# Matching a mixed-charge helical surface on a bacterial pterin kinase

## The site and the starting design

The target was 2-amino-4-hydroxy-6-hydroxymethyldihydropteridine diphosphokinase from Prevotellaceae, an enzyme of folate biosynthesis; the sequence used may be one domain of it. The site posed an awkward chemical problem. Its apolar residues were few and small, and charged and polar side chains of both kinds surrounded them. A binder therefore had to cover a modest greasy patch while placing the right charge or polar group opposite each neighbour.

Target sequence: MMHSVIISLASNHDAKQNLNEARRCLAQIFSNVKYSNELLTDPINAKRKDKYLNQLAQFESAFDAEQINSRLKAVEQQIGRTDEDRQQGIVRIDLDLLQHDEQRYHLKDWERPYVQKLLPEL

The binder was a 90-residue minibinder, and its starting sequence served as the first parent sequence.

Starting binder sequence: NEEERRRNERILAALVKRAKTFDFTMELAKSAGKLKELEAPLKEAFNEIQNTMDAAAKASDDPEFKKRVDKIAMDFIVGYLRLVKEAENQ

Predicted starting complex, target first:
């Protein structure tokens, strides 16, 4: 059974390159991924002053939410995500499941302006 | 129970073998310069193996078994992504 999925992509380090690589990896795992435009935003956490590049993606998949999350973590791992980077506020790539059918995740993110601005583009 | 444990170990061994056989097939295709030519059937096989791993995890209530299947699945996906990237860089 196919499910409707929305995810977010975020990076504040080599962001154009890392979002591009994330999209390439997502295309290997999921089919017909549709993307919003990229949006440059200011960081919420003041540890780093680097801007974020944000993007939303929508696709259909037979995977359930846990399977989607596992695939997102695999892509993050392939691109290079370390605890040391996270502690220093470096986000090479963050991939978050926002919605799986009617179920929403990361509820605070749904209130963020970039999500509200980019969501209509899907 | 001991019967369930033995079955789980057999399932885990089979999943590892299936993943290793696929990895070997990918390496053969890569060494032959045929990864691009075989992309569609290899992606289909990759997806089928992922579905098999999912079904195995869902069929069990044993949290340790589920964690072991998840580890096998994670390594399998990361390996696939690495090999595809290497082929794109050729």
């Amino acid at each position: 059974m196919m499910h409707s999925v929305i995810i977010s992509l975020a990076s504040n380090h080599d962001a154009k390159q890392n979002l591009n690589e994330a999209r390439r990896c997502l295309a290997q795992i999921f089919s017909n991924v549709k993307y919003s435009n990229e949006l440059l935003t200011d960081p919420i956490n003041a540890k780093r002053k680097d801007k974020y590049l944000n993007q939303l993606a929508q696709f259909e998949s037979a995977f359930d939410a846990e399977q989607i999350n596992s695939r997102l973590k695999a892509v993050e791992q392939q691109i290079g995500r370390t605890d040391e980077d996270r502690q220093q506020g470096i986000v090479r790539i963050d991939l978050d499941l926002l919605q799986h059918d009617e179920q929403r995740y990361h509820l605070k993110d749904w209130e963020r302006p970039y999500v509200q601005k980019l969501l209509p583009e899907l | 129970n001991e019967e369930e444990r033995r079955r789980n170990e057999r399932i885990l061994a089979a999943l590892v073998k299936r993943a290793k056989t696929f990895d070997f097939t990918m390496e053969l295709a890569k060494s032959a310069g045929k990864l691009k030519e075989l992309e569609a059937p290899l992606k289909e096989a990759f997806n089928e193996i992922q579905n098999t791993m999912d079904a195995a995890a869902k069929a069990s209530d044993d949290p340790e078994f589920k964690k072991r299947v998840d580890k096998i699945a994670m390594d399998f996906i990361v390996g696939y992504l690495r090999l595809v990237k290497e082929a794109e860089n050729q």

Two binder helices, helix 2 and helix 3, faced the target. In the starting model, helix 3 laid M74, I77, V78, L81 and V84 over a surface that included the target's C25, I29, A74 and V75. Around them, the binder's K85 and E88 paired with the target's E21 and R24, and helix 2 offered K43, D54 and K58 to the target's A27, Q67 and D64. Structures and outcomes alike were computed; nothing was measured at the bench.

## The facing sides of helices 2 and 3

In the first trial, the N47D/V78K variant was scored against the parent sequence, and its predicted binding was judged equivalent. On helix 2, neither N47 nor D47 held a steady contact with the target. On helix 3, V78 had rested against the target's A74 and Q77; K78 kept both and added a hydrogen bond to Q77. Lysine's long chain can cover an apolar neighbour and still offer a polar end, which may be why it was tolerated. The parent sequence stayed as it was.

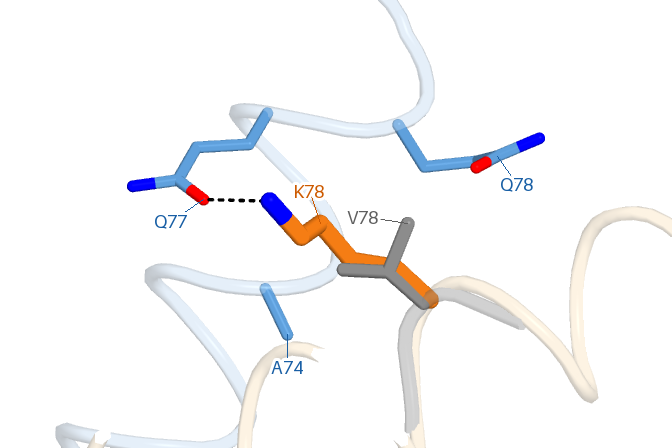
Close-up of V78K, with the old side chain in gray, the new one in orange and the target's A74, Q77 and Q78 in blue. Throughout, dashed lines are the polar contacts of just the one model drawn; some don't hold up in repeat predictions, and the text doesn't count them.

With K58P/R82E engineered into the binder, the target was predicted to find it a looser partner. K58, towards the end of helix 2, had formed a salt bridge with the target's D64, and P58 made no steady contact. On helix 3, E82 gained a hydrogen bond to the target's Q78, which R82 had only grazed. The likely reason is that proline, having no charge, left D64 unpaired, and the new hydrogen bond did not make up for it. Neither change was kept.

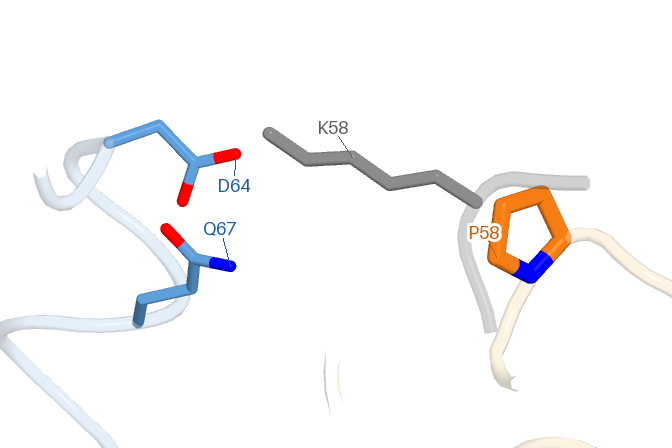
Close-up of K58P, with the target's D64 and Q67 drawn.

Introduced into this binder, Q50Y/K85R was predicted to be a large setback for binding. Q50, on helix 2, had only brushed the target's F63 and R71, while K85, on helix 3, had lain along E21 and R24 and formed a salt bridge with E21. The modelled complex lost its definition, so the new contacts could not be read. Arginine keeps lysine's positive charge, so charge alone does not explain the result; the bulk of Y50 may have contributed. The parent sequence was retained.

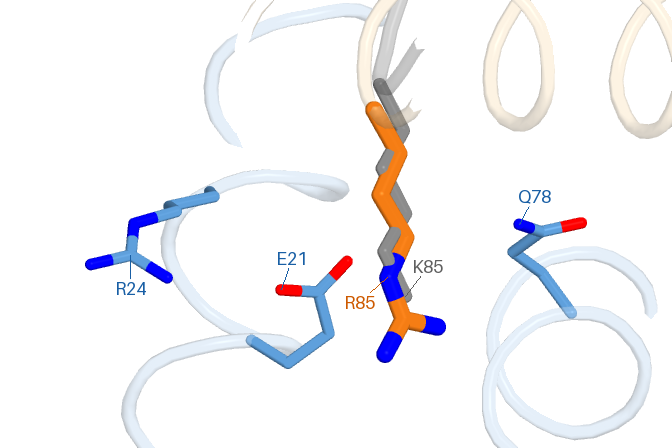
Close-up of K85R, with the target's E21, R24 and Q78 drawn.

Put simply, E39D/K43L made this binder stick to the target less tightly, according to the prediction. Both residues sit on helix 2. K43 had used its side chain to hydrogen-bond to the backbone of the target's A27 while covering Q28; L43 merely grazed Q28. E39 had been a marginal neighbour of Q28, and D39 lost even that. M74 picked up a contact with Q77. Leucine cannot form the lysine's hydrogen bond, which probably accounts for part of the loss. The pair was dropped.

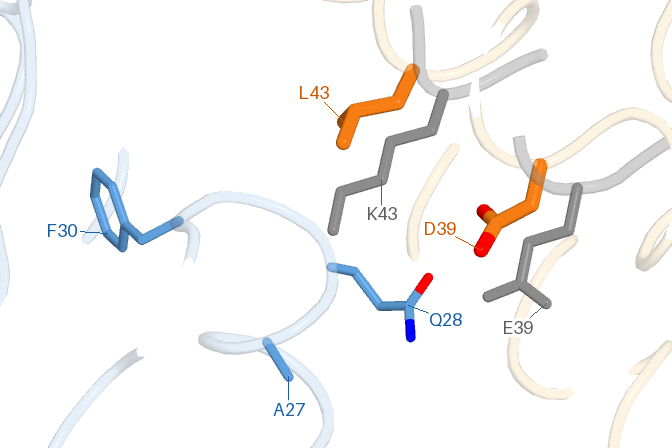
Close-up of K43L and E39D, with the target's A27, Q28 and F30 drawn.

## The central stretch of helix 3

The L81A/K85L variant was scored next against the same parent sequence, and its predicted binding was judged far worse. L81 had sat over the target's C25, Q28, I29, V75 and Q78, the broadest set of contacts made by any binder residue, and K85 had paired with E21. No well-defined complex emerged with the changes in place. Alanine offers much less apolar surface than leucine, and leucine cannot pair with an acid; either loss could have mattered. The parent sequence did not change.

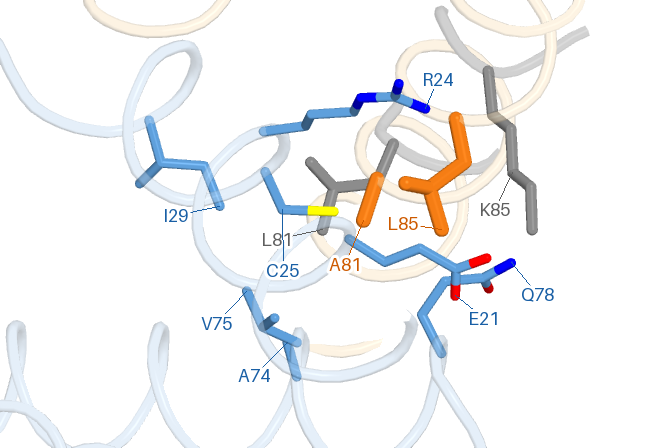
Close-up of L81A and K85L, with the target's E21, R24, C25, I29, A74, V75 and Q78 drawn.

With I77D/E88A in the binder, the target was predicted to find it a much looser partner. I77, on the target-facing side of helix 3, had covered the target's R71 and A74. D77 formed a salt bridge with R71 instead. Near the end of the same helix, A88 gave up the salt bridge that E88 had made with R24. The new charge pair presumably did not repay the lost apolar cover and the lost pairing at 88, though their shares cannot be separated. Both changes were discarded.

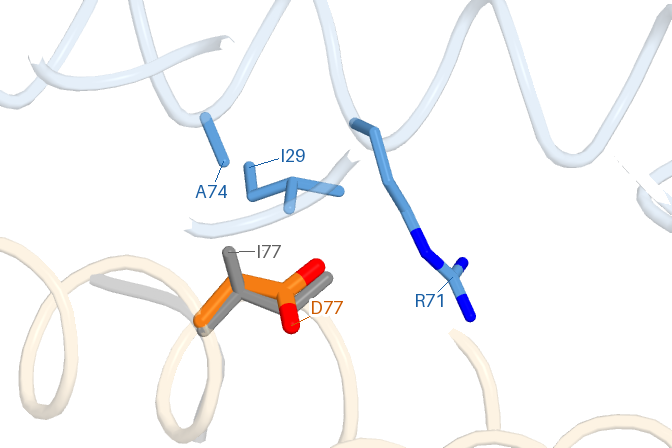
Close-up of I77D, with the target's I29, R71 and A74 drawn.

Introduced into this binder, M74F/L81T was a large setback for predicted binding. M74 had rested on the target's K73 and A74, one end of the contact surface of helix 3, and L81 had filled its central position. The model gave no dependable placement for either new side chain. Threonine is smaller and more polar than leucine, a plausible handicap beside C25, I29 and V75, but the effect of F74 remained unknown. The earlier sequence stood.

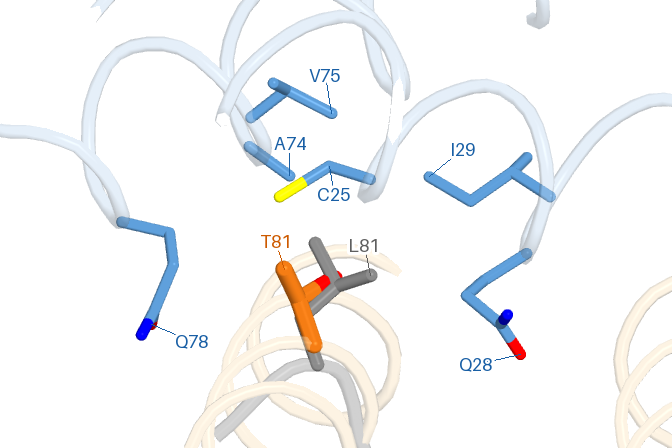
Close-up of L81T, with the target's C25, Q28, I29, A74, V75 and Q78 drawn.

Put simply, D54N/L81S was predicted to make this binder stick to the target far less tightly. On helix 2, D54 had hydrogen-bonded to the target's Q67 and lain against it; L81 had held its usual apolar contacts. Again the complex was too poorly defined for the replacements to be read. Serine, small and polar, could not supply leucine's apolar surface, which is the more obvious deficit, although N54 also removed a charge. The parent sequence carried on unaltered.

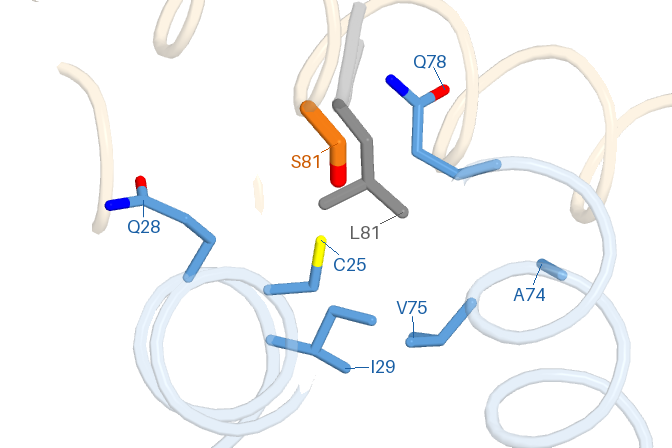
Close-up of L81S, with the target's C25, Q28, I29, A74, V75 and Q78 drawn.

## Helix 2 and the polar rim

The K43T/D54Y variant was then scored against the parent sequence, and its predicted binding was judged worse. Y54 reached more of the target than D54 had: it kept contact with Q67 and added both a hydrogen bond and side-chain contact with D64. T43, by contrast, lost the hydrogen bond to the backbone of A27 and the cover over Q28. M74 again gained Q77. Threonine is probably too short to replace lysine here, and the extra contacts at 54 did not rescue the pair. It was set aside.

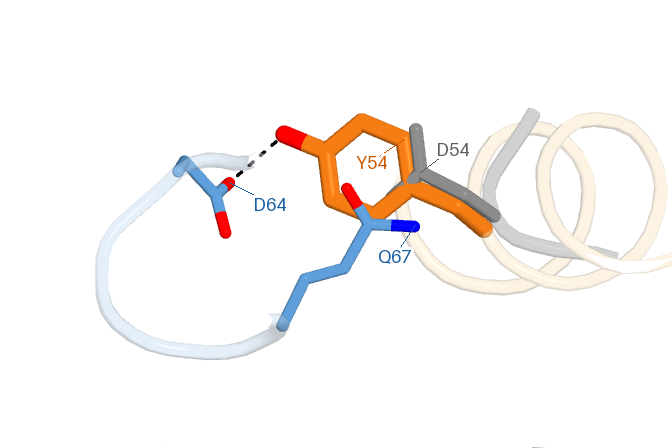
Close-up of D54Y, with the target's D64 and Q67 drawn.

With F46L/L81Y engineered into the binder, the target was predicted to find it a much looser partner. F46, on helix 2, had made no steady contact with the target, whereas L81 was central to the interface. The altered complex could not be placed with confidence. Tyrosine is larger than leucine and carries a polar hydroxyl, so it may have suited the space beside C25 and I29 poorly; a contribution from F46L cannot be excluded. The parent sequence was left alone.

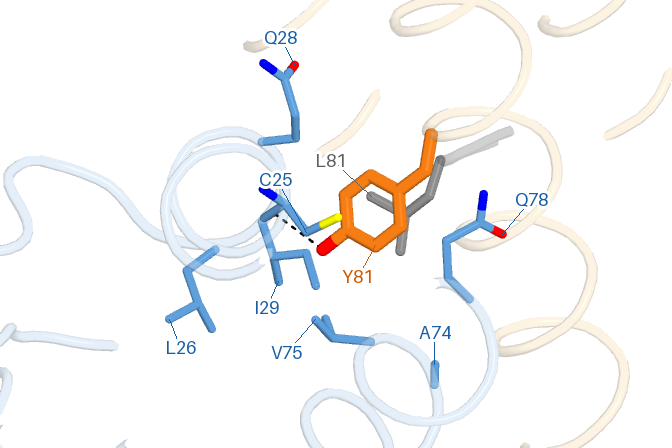
Close-up of L81Y, with the target's C25, L26, Q28, I29, A74, V75 and Q78 drawn.

Introduced into this binder, E39L/D54E was predicted to be a setback for binding. Both sites lie on helix 2. L39 lost the faint contact E39 had made with the target's Q28. E54 kept the negative charge of D54 but only skimmed Q67, without the hydrogen bond. The longer glutamate seems to have matched Q67 less well, so charge alone was apparently not enough at this position. Neither change was adopted.

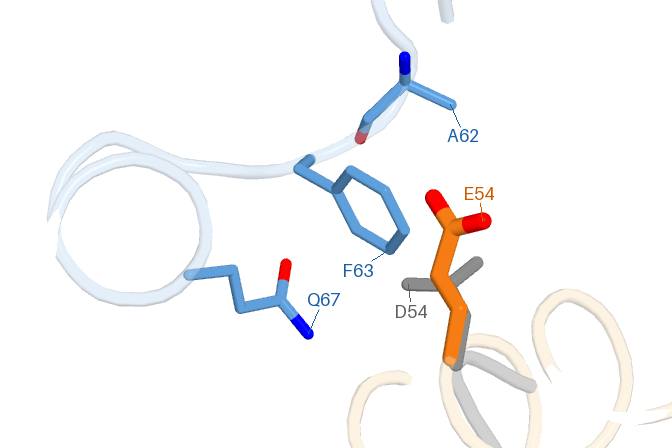
Close-up of D54E, with the old binder laid onto the new pose and the target's A62, F63 and Q67 drawn.

Put simply, N47H/V84L was predicted to make this binder stick to the target just as before. H47, on helix 2, gained a hydrogen bond from its side chain to the backbone of the target's Q28 and rested against I29, where N47 had touched nothing steadily. On helix 3, L84 covered Q28 much as V84 had. Two similar apolar residues at 84 would be expected to behave alike, but why the new contacts at 47 brought no benefit is not evident. The parent sequence was kept.

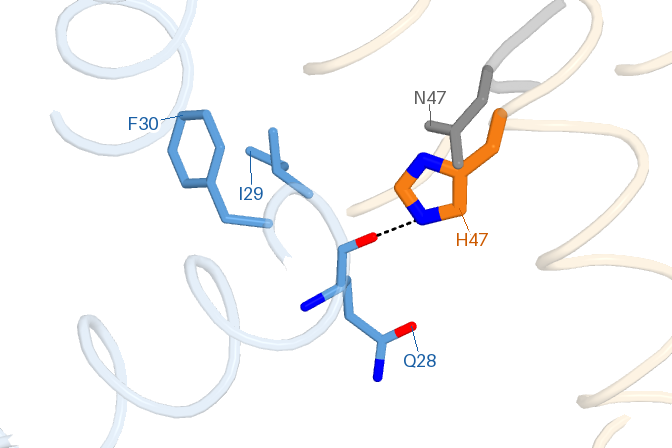
Close-up of N47H, with the target's Q28, I29 and F30 drawn.

The L81G/K85R variant was scored against the parent sequence, and its predicted binding was judged far worse. Glycine removed the whole side chain that had covered C25, Q28, I29, V75 and Q78, while R85 kept the positive charge facing E21. No reliable arrangement of the complex emerged. The missing apolar side chain is the simplest explanation, with the caveat that R85 was present too. The pair was rejected.

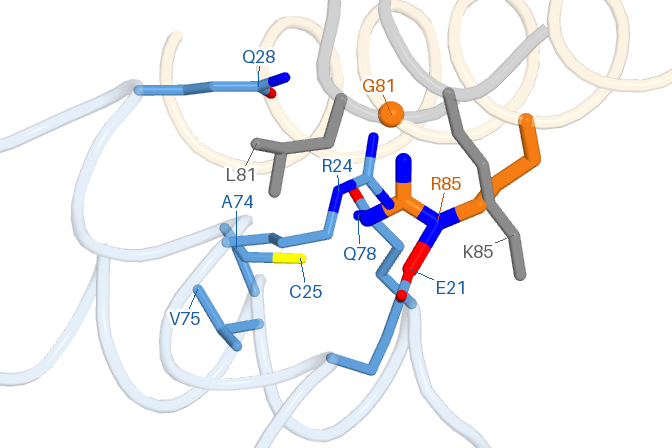
Close-up of L81G and K85R, with the target's E21, R24, C25, Q28, A74, V75 and Q78 drawn.

With K58R/V84I in place, the target was predicted to find the binder a looser partner. R58 preserved the salt bridge with D64 and added another with E66, and I84 still covered Q28 as V84 had. On contacts alone this looked like a gain, so the modelled interface does not explain the decline. The parent sequence remained the starting one.

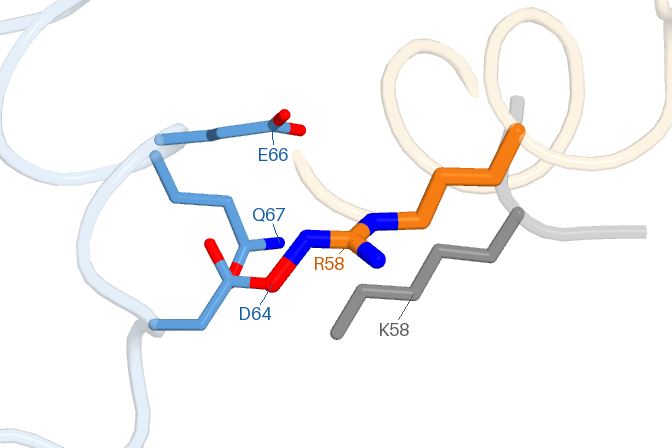
Close-up of K58R, with the target's D64, E66 and Q67 drawn.

## The R71 side and the outer turns of helix 3

Introduced into this binder, Q50E/M74V was predicted to be a large improvement for binding. E50, on helix 2, formed a salt bridge with the target's R71, which Q50 had only brushed. V74 kept K73 and A74 and added S70. Elsewhere, D70 gained a hydrogen bond to S70 and a salt bridge with K73, while K43 moved its hydrogen bond to the backbone of Q28 and ceased to cover that residue's side chain. The opposite charges of E50 and R71 offer a likely reason, but V74 may have helped as well. Both changes entered the parent sequence.

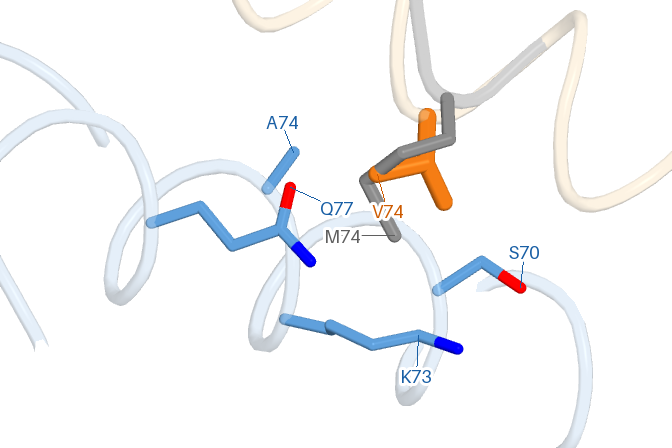
Close-up of M74V, with the target's S70, K73, A74 and Q77 drawn.

Put simply, D70Q/E88F made this new parent sequence stick to the target less tightly, by prediction. Q70, at the start of helix 3, exchanged D70's contacts with S70 and K73 for one with E66. In the new parent, E88 had only grazed R24, and F88 found no steady partner at all. A neutral aromatic ring probably gains little between charged E21 and R24. The parent kept D70 and E88.

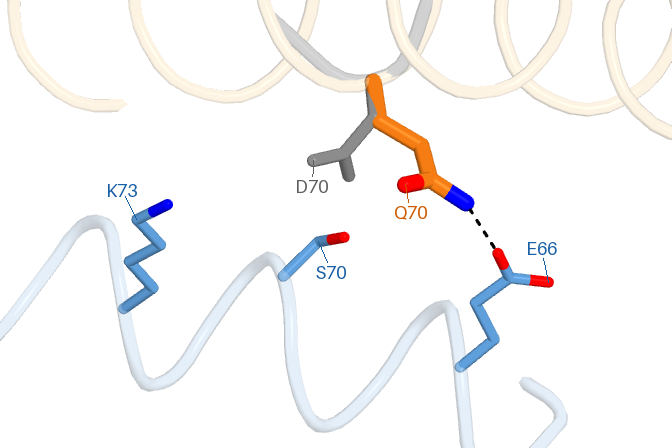
Close-up of D70Q, with the target's E66, S70 and K73 drawn.

The D70T/E88R variant was scored against that same parent, and its predicted binding was judged better. R88 formed a salt bridge with the target's E21 and lay against R24, despite the like charge there, while K85 gave up its own salt bridge with E21. T70 barely met S70, so D70's hydrogen bond and salt bridge were lost without preventing the gain. The attraction between R88 and E21 is a reasonable, though unproven, source of the benefit. Both changes were carried forward.

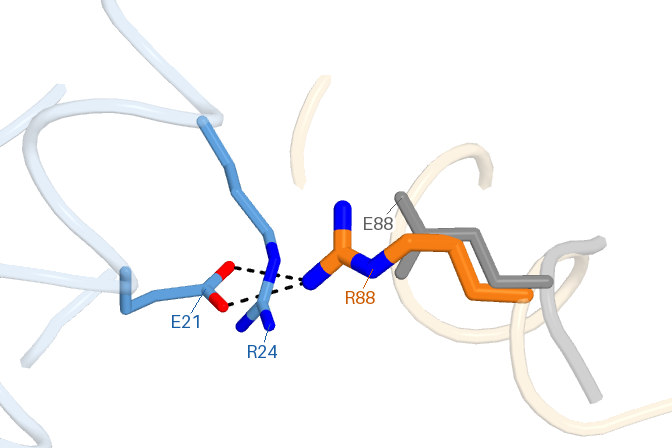
Close-up of E88R, with the target's E21 and R24 drawn.

With K43S/L81Y added, the target was predicted to find the binder a much looser partner. K43 had been hydrogen-bonding to the backbone of Q28, and L81 still covered C25, Q28, I29, V75 and Q78. The model settled on no clear complex. Serine is much shorter than lysine and tyrosine is bulkier and more polar than leucine, so both sites may have suffered. The parent sequence was unchanged.

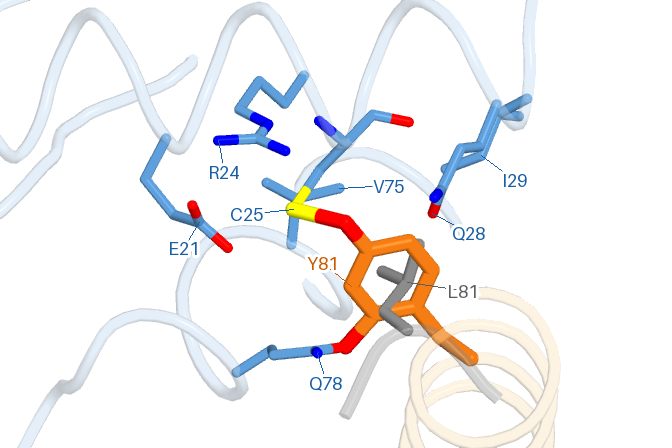
Close-up of L81Y, with the target's E21, R24, C25, Q28, I29, V75 and Q78 drawn.

Introduced into this binder, A73Q/V78A was an improvement for predicted binding. Both sites are on helix 3. Q73 lightly touched the target's S70 and R71, where A73 had made no steady contact. A78 retained A74 and Q78 and added Q77. Nearby, V74 regained K73, and D75 hydrogen-bonded to Q77. Small, apolar alanine evidently still suited A74 in the model, but the two changes were not separated. Both joined the parent sequence.

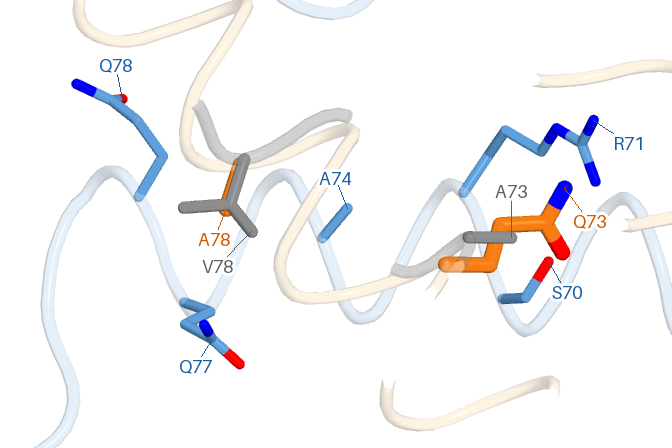
Close-up of V78A and A73Q, with the target's S70, R71, A74, Q77 and Q78 drawn.

## The assembled interface

The last parent sequence was the best overall, and was predicted to bind far better than the starting design. It carried Q50E, D70T, A73Q, M74V, V78A and E88R, and its modelled interface was confident.

Final binder sequence: NEEERRRNERILAALVKRAKTFDFTMELAKSAGKLKELEAPLKEAFNEIENTMDAAAKASDDPEFKKRVTKIQVDFIAGYLRLVKEARNQ

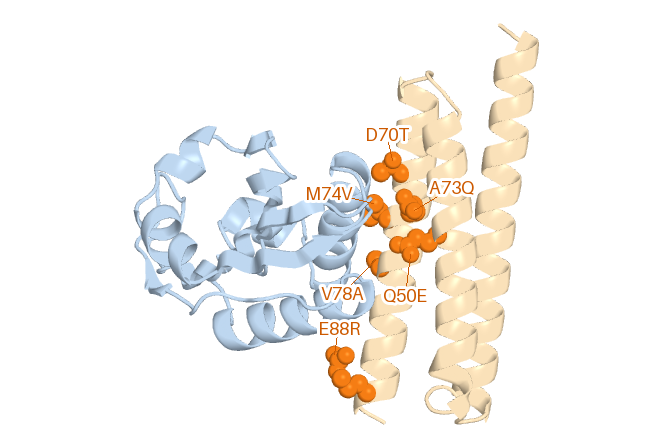
The whole final complex, with the target in pale blue, the binder in pale orange and the side chains that differ from the start as orange spheres.

## What this target wants from a binder

The predictions favor an apolar centre on helix 3. L81 is its clearest feature: alanine, threonine, serine, glycine and tyrosine there all accompanied large losses, though always beside a second change. I77 belongs to the same surface, and aspartate there fared badly alongside E88A. Valine at 74 appeared in a strongly favored pair. Position 78 is more forgiving, since lysine was tolerated and alanine joined an improvement. At 84, leucine was tolerated, while isoleucine appeared in a weaker pair without a visible reason.

Around that centre, charge and reach both matter. The predictions favor glutamate at 50 opposite the target's R71, and arginine at 88 near E21. They also favor keeping lysine at 43, where leucine, threonine and serine all came with losses, and aspartate at 54, where asparagine, tyrosine and glutamate did. Lysine is the safer choice at 58 and 85; even arginine, with the same charge, appeared only in weaker variants, though never alone. Position 47 seems to matter little.

The things to avoid are small or polar replacements at 81, the loss of lysine at 43, and uncharged residues at 88. Added contacts are not a sufficient guide either, since Y54 and R58 both gained them in variants predicted to bind less well.